User: The target is a YqcC family protein from Cellvibrionaceae: MNKQRAAIAVLLFKLETELRELQLWQNQPPSKEALASTQPFCLDTLELHQWLQFVFIKRISQLLDSGGALPNRCDITPYAEEYWPSSDSSFESLLSCLRQLDAAFVDNG
The starting binder is a nanobody, numbered sequentially along its chain: QVQLQESGGGLVQTGGSLRLSCKASGRTAGVFLMAWSRQAPGKQREFVASISVEEGYTYYSGSVKGRFTVSRDNAKETVYLQMNDLKPEDSAVYYCAASESFFPTTKLKSYDYWGRGTQVTVSS

The two are predicted to dock like this:
Amino acid sequence: MNKQRAAIAVLLFKLETELRELQLWQNQPPSKEALASTQPFCLDTLELHQWLQFVFIKRISQLLDSGGALPNRCDITPYAEEYWPSSDSSFESLLSCLRQLDAAFVDNG
Amino acid sequence: QVQLQESGGGLVQTGGSLRLSCKASGRTAGVFLMAWSRQAPGKQREFVASISVEEGYTYYSGSVKGRFTVSRDNAKETVYLQMNDLKPEDSAVYYCAASESFFPTTKLKSYDYWGRGTQVTVSS
Repeated sequence: MNKQRAAIAVLLFKLETELRELQLWQNQPPSKEALASTQPFCLDTLELHQWLQFVFIKRISQLLDSGGALPNRCDITPYAEEYWPSSDSSFESLLSCLRQLDAAFVDNG
Repeated sequence: QVQLQESGGGLVQTGGSLRLSCKASGRTAGVFLMAWSRQAPGKQREFVASISVEEGYTYYSGSVKGRFTVSRDNAKETVYLQMNDLKPEDSAVYYCAASESFFPTTKLKSYDYWGRGTQVTVSS
């Protein structure tokens, strides 16, 4: 596992921790219908934290486990900063984690 | 370094159907999202539909939901747009797009690669 993959693995664990501390981690997954959104904004049937838990963390962990190609970028932060505005300091640690994740995918080294 | 080539456009009557194809070639392993957009004369290019490459999750604009279906053939690296119940307002140049970003977005500037487009004309 190279430096980029190791950094991403650590940040995925931190992301899970941040979601749990905010009580946004859920045991029961969304319905198959919610996961197969048909709206132009991909999150009309999922809250952002549900997409993070059941789509993002799940898929990136699978790619790390299999050695598959990681995305070159994720671009989560621009959406997340509108979704959880910085005026609410309770989300600051979560947003910082997401910024670090976006940066880690762009790092080619 | 990803090339996209659309085909399947043409002239069709209102209520008819067309199937567009977009073949991807080149360094496609880094592509995580593929999309269709369209541009009618005098209008801004707009998002139509997208599909996540591995998971197969599909996303549609409200104007085409229920009438259009996006699908993917992984072995041929081809994305399709099945367009049913076509209306004159669906007339446009349709463009295939691909993104190296994992986050599913309708922001067209987030797509890294674009095809040349294929004309769809729906007559009344």

Advisor: Every structure and effect here comes from comparing computed models, and none is measured.

User: The first mutant carries E55→Y, T58→R and E100→M. Binder E55 forms a salt bridge with target R59, T58 grazes target A36, S37 and T38, and E100 hydrogen-bonds to target N72. Do these edits tend to improve or spoil predicted binding?

Advisor: They are predicted to spoil it, so the starting design remains the incumbent. The mutant has no reliable docked position. Tyrosine cannot replace the charge pairing with target R59, which may matter, but the three effects cannot be separated.

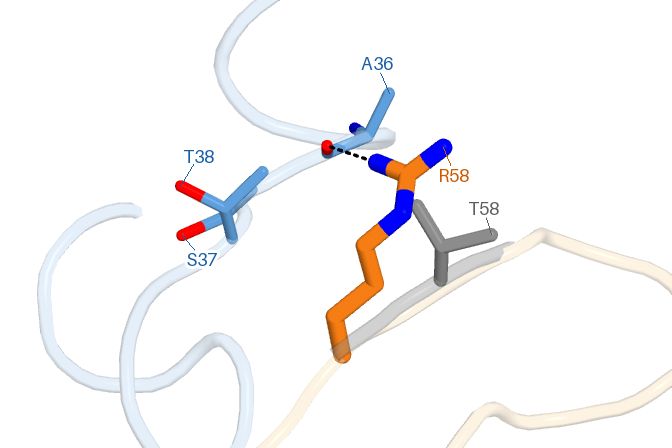
Binder edit T58→R beside target A36, S37 and T38, with the old side chain gray, the new one orange and target residues blue. These views use one predicted model apiece and draw its polar contacts as dashes; the text counts only contacts that most of the models share.

User: Are F32→A and Y57→R expected to make the binder stick better? F32, in CDR1, rests against target L63, L70 and P71, and Y57, in CDR2, against target L35 and V55.

Advisor: No, predicted binding is worse. Binder A32 has no lasting contact, and R57 keeps target V55 but loses L35. Both edits remove an aromatic ring from a nonpolar surface, so either could be responsible.

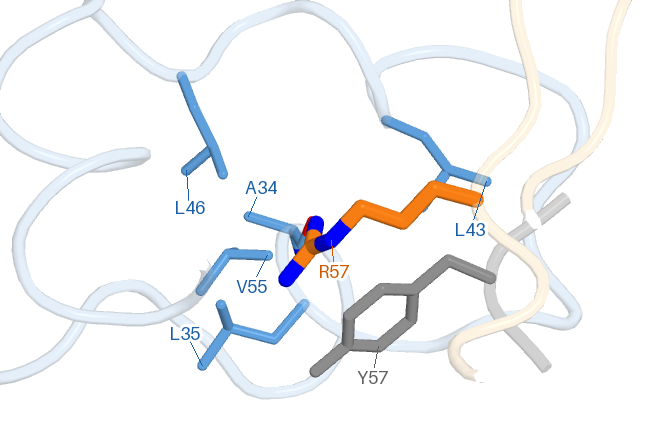
Binder edit Y57→R with target L35, L43, L46 and V55.

User: Is a mutant with only F32→G, at that same contact with target L63, L70 and P71, predicted to bind worse?

Advisor: Yes, far worse in the prediction, which no longer settles on a binding mode. This single edit shows that the position matters. Glycine probably leaves the hydrophobic patch uncovered, and may also loosen CDR1.

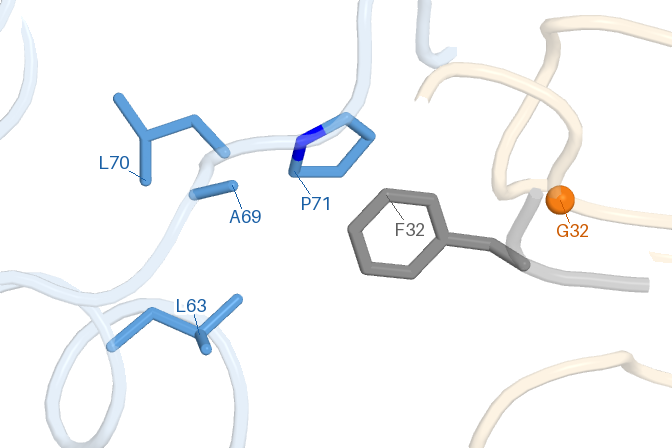
Binder edit F32→G with target L63, A69, L70 and P71.

User: Which way does computed affinity move with F102→W? This CDR3 phenylalanine sits among target W51, V55, F56, R59, P71 and C74, and its backbone hydrogen-bonds to that of target R73.

Advisor: Sharply downward, as modelled, and the binder's placement becomes uncertain. Tryptophan is also aromatic and hydrophobic, so the likely trouble is shape: its double ring may not fit a pocket that closely surrounds phenylalanine.

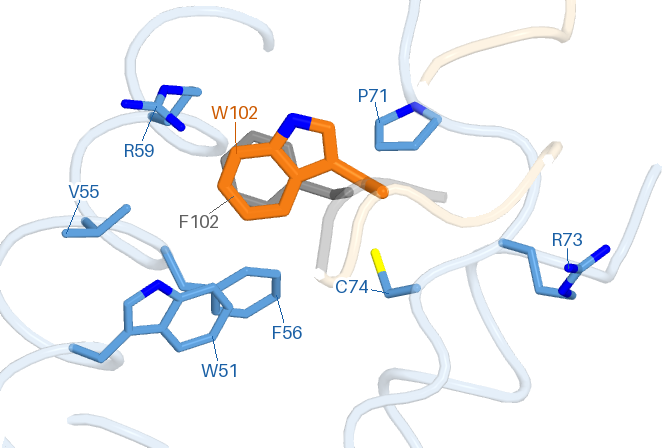
Binder edit F102→W with target W51, V55, F56, R59, P71, R73 and C74.

User: Do F32→H, E54→Y and Y57→V undermine what the incumbent does well? Binder F32 covers the patch around target L70, E54 forms a salt bridge with target R59, and Y57 touches target L35 and V55.

Advisor: Yes, they are predicted to undermine it, and no dependable complex emerges. A more polar ring at 32, a lost charge at 54 and a shorter side chain at 57 are all plausible causes.

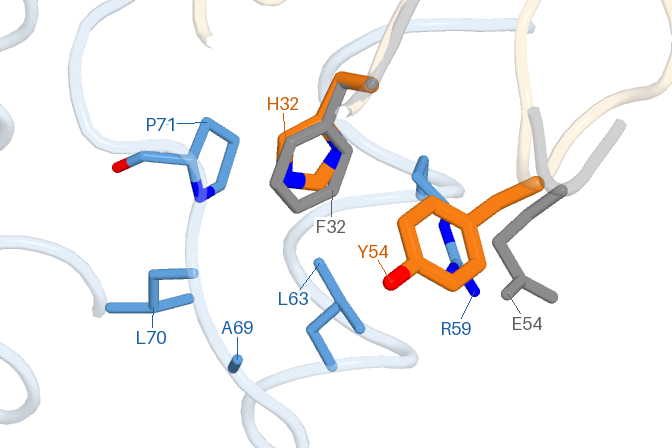
Binder edits F32→H and E54→Y with target R59, L63, A69, L70 and P71.

User: Characterise the effect of E54→Q, T58→L and P104→L. Binder E54 pairs with target R59, T58 brushes target A36 to T38, and P104 lies against target W51.

Advisor: Strongly unfavourable: predicted binding suffers badly, with no trustworthy arrangement to inspect. Glutamine removes the charge facing target R59, and replacing proline may relax the shape of CDR3, though neither edit is tested alone.

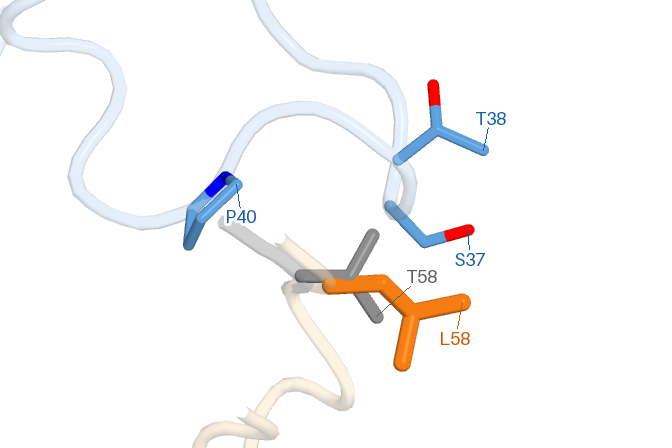
Binder edit T58→L with target S37, T38 and P40.

User: Do A29→D, Y57→M and E100→D tend to help or harm modelled binding? Binder A29 has no regular contact, Y57 meets target L35 and V55, and E100 hydrogen-bonds to target N72.

Advisor: They are expected to harm it, and the docking is unresolved. Methionine lacks tyrosine's flat ring, and aspartate has less reach than glutamate, but there are no reliable contacts to show whether either is the cause.

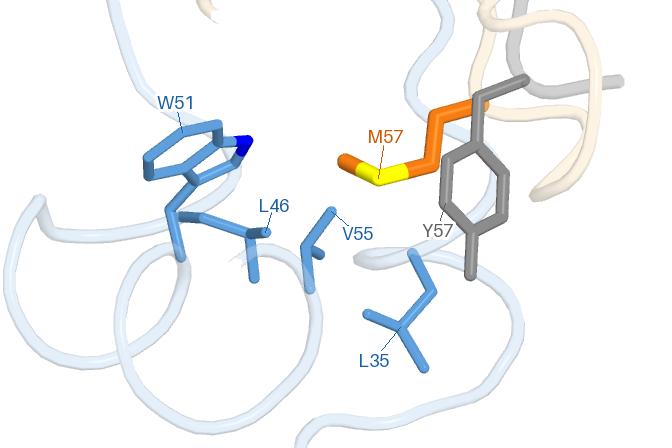
Binder edit Y57→M with target L35, L46, W51 and V55.

User: Is F103→Y predicted to give a tighter binder? This CDR3 ring touches target L43, L48, W51, D75, I76 and Y79, with a backbone hydrogen bond to target C74.

Advisor: No, its modelled binding is worse. Binder Y103 keeps the backbone bond and target W51 and Y79, but loses target L43, L48, D75 and I76. Binder T105 gains a hydrogen bond to target Y79, which does not make up the difference. The added hydroxyl probably suits this largely nonpolar site poorly.

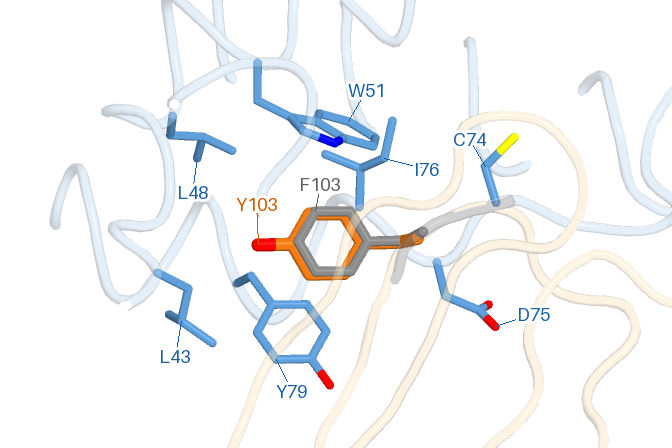
Binder edit F103→Y with target L43, L48, W51, C74, D75, I76 and Y79.

User: Are S99→M, S101→L and D112→T expected to weaken binding? Binder S99 grazes target R73, S101 lies against it while hydrogen-bonding to target D75 and the C74 backbone, and D112 forms a salt bridge with R73.

Advisor: Yes, by a large predicted margin, and the binder finds no convincing position. Together the edits take away hydrogen bonding and a negative charge beside a polar target loop, which may explain the loss.

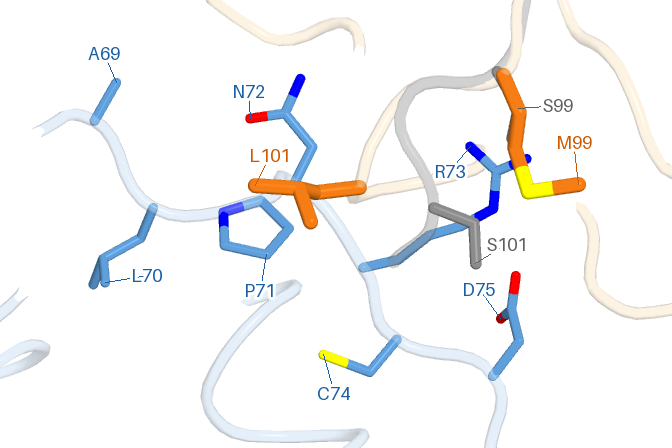
Binder edits S101→L and S99→M, laid onto the earlier design's pose, with target P71, N72, R73, C74 and D75.

User: Where does predicted affinity go with F102→G, at the ring enclosed by target W51, V55, F56, R59, P71 and C74?

Advisor: Steeply downward in the prediction, with no well-defined complex. Glycine presumably leaves the pocket empty. Since tryptophan also fares badly, the site appears to need a side chain close to phenylalanine in size and shape.

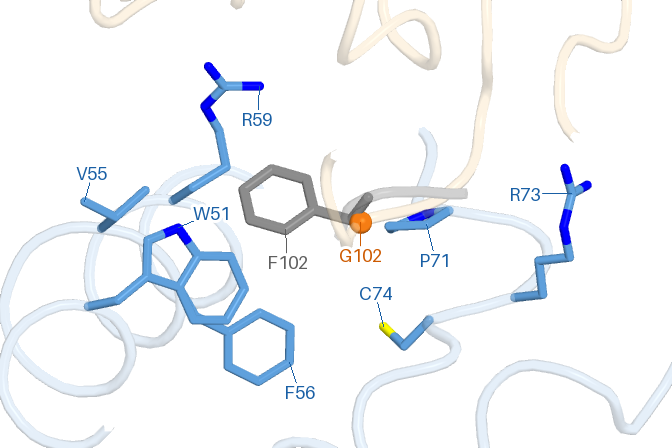
Binder edit F102→G with target W51, V55, F56, R59, P71, R73 and C74.

User: Does G30→L undermine the incumbent? This CDR1 glycine has no consistent contact with the target.

Advisor: No, it is predicted to build on it, and this mutant becomes the incumbent. Binder L30 only brushes target N72, which hardly explains the gain. Replacing a flexible glycine might steady the loop that carries F32.

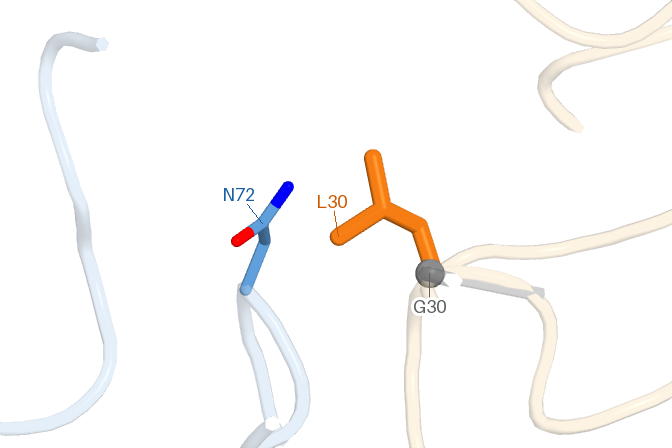
Binder edit G30→L beside target N72.

User: How would you characterise L33→T with E100→G? Binder L33 makes no lasting target contact, while E100 lies against target N72 and hydrogen-bonds to it.

Advisor: Strongly favourable: predicted binding improves greatly, and both edits join L30 in the incumbent. Binder T33 still makes no steady contact, but G100 now bonds to target N72 backbone to backbone, and the binder shifts. Its F32 gains target A69, its Y57 trades target L35 and V55 for T38 and Q39, and its S101 loses packing against target R73. Removing the glutamate side chain may let the backbones meet, although T33 could contribute by reshaping the binder.

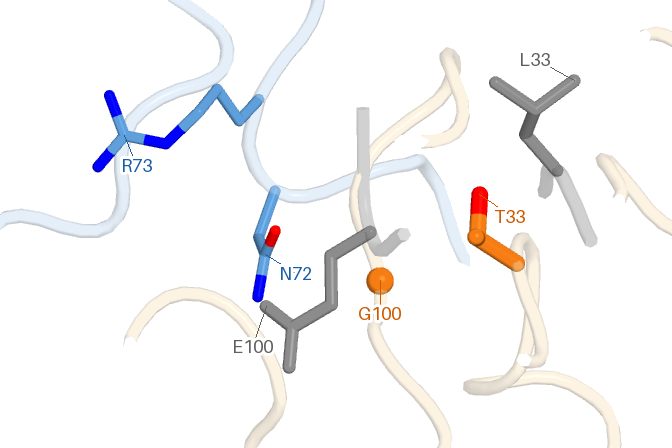
Binder edits E100→G and L33→T with target N72 and R73.

User: Do F103→L, K109→S and S110→D tend to improve or spoil computed binding? In the incumbent, F103 touches target P40, F41, W51 and C74, while K109 and S110 have no steady partners.

Advisor: They are predicted to improve it, and all three are carried forward. Binder L103 keeps target F41 and W51, S109 stays out of contact, and D110 forms a salt bridge with target R73. Binder F102 also gains packing against target R59 and I60. The new charge pair may help, as may a smaller nonpolar neighbour that lets F102 settle, but the credit is unresolved.

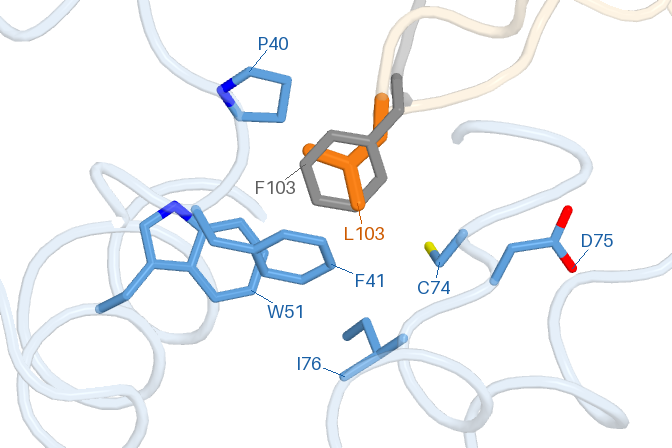
Binder edit F103→L with target P40, F41, W51, C74, D75 and I76.

User: Are T58→Q and S101→Y expected to make it hold on better? Binder T58 now shares a backbone hydrogen bond with target T38, and S101 is modelled against target R73 again.

Advisor: No, predicted binding stays roughly where it is, so the incumbent stands. Binder Q58 keeps the backbone bond and adds packing on target T38, while Y101 keeps its contact with target R73 and adds a hydrogen bond. Both positions seem to have room, yet the extra contacts bring no clear benefit.

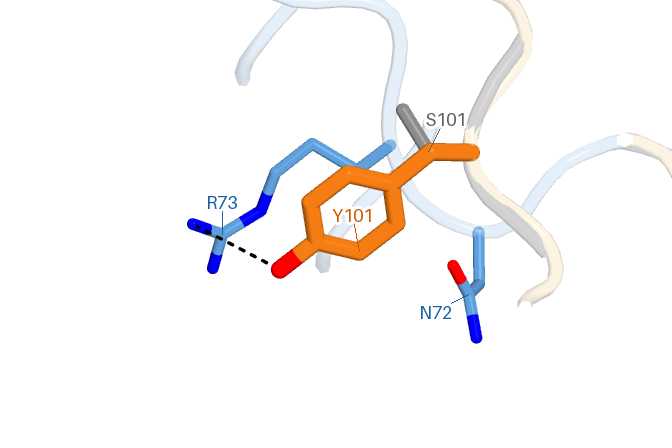
Binder edit S101→Y with target N72 and R73.

User: Is a mutant with F32→S, F102→L and L103→V predicted to bind worse? Binder F32 covers target L63, A69, L70 and P71; F102 contacts target W51, F56, R59, I60, P71 and C74; and L103 meets target F41 and W51.

Advisor: Yes, far worse by prediction. Binder S32 just skims target P71. L102 keeps its backbone bond to target R73 but loses W51, R59 and I60, and V103 exchanges target W51 for P40. Shrinking three hydrophobic side chains at once probably strips too much from the core of the interface.

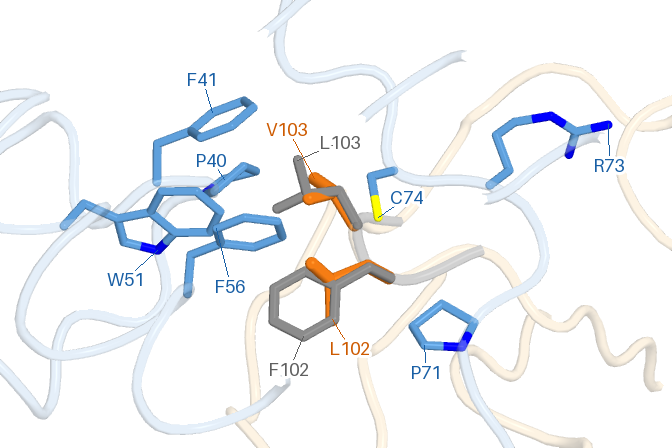
Binder edits F102→L and L103→V with target P40, F41, W51, F56, P71, R73 and C74.

User: Which direction does predicted affinity take with A29→V, Y57→D and Y59→F? Binder A29 grazes target A69, Y57 lies along target T38, Q39, P40 and C42 and hydrogen-bonds to W51, and Y59 rests on target P40.

Advisor: Downward, according to the model. Binder V29 and F59 keep the same contacts, whereas D57 retains only target Q39 and P40 and loses the hydrogen bond. That makes position 57 the likeliest cause, though it is not isolated.

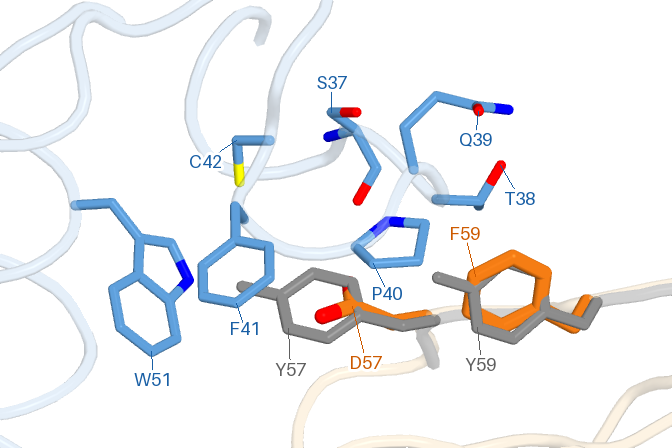
Binder edits Y57→D and Y59→F with target T38, Q39, P40, C42 and W51.

User: Which design is best overall, and what does this target want from a binder?

Advisor: The best carries G30→L, L33→T, E100→G, F103→L, K109→S and S110→D, and is predicted to bind far better than the start, with a confidently modelled interface: QVQLQESGGGLVQTGGSLRLSCKASGRTALVFTMAWSRQAPGKQREFVASISVEEGYTYYSGSVKGRFTVSRDNAKETVYLQMNDLKPEDSAVYYCAASGSFLPTTKLSDYDYWGRGTQVTVSS

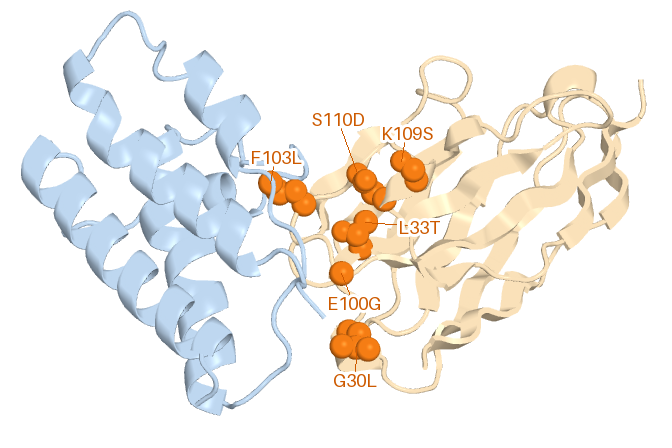
The whole final complex, with the target pale blue, the binder pale orange and side chains that differ from the start as orange spheres.

The predictions favour two phenylalanines as anchors: binder F102 in the pocket lined by target W51, F56, I60 and P71, and F32 on target L63 and A69 to P71. Beside them, they favour a nonpolar residue such as leucine at binder 103, and tyrosine at 57 to span target T38 to C42 and bond to W51, though the evidence for both comes largely from combined edits.

Around that core, the favoured design has acidic residues facing the target's arginines, binder E54 and E55 at R59 and D110 at R73. Backbone hydrogen bonds join binder T58, G100 and F102 to target T38, N72 and R73, respectively. Leucine at binder 30 is favoured despite little contact, and glycine at 100 together with threonine at 33.

The models argue against shrinking either phenylalanine anchor, enlarging 102 to tryptophan or placing tyrosine at 103 and, less firmly, against replacing Y57 or removing the acids that face the target's arginines.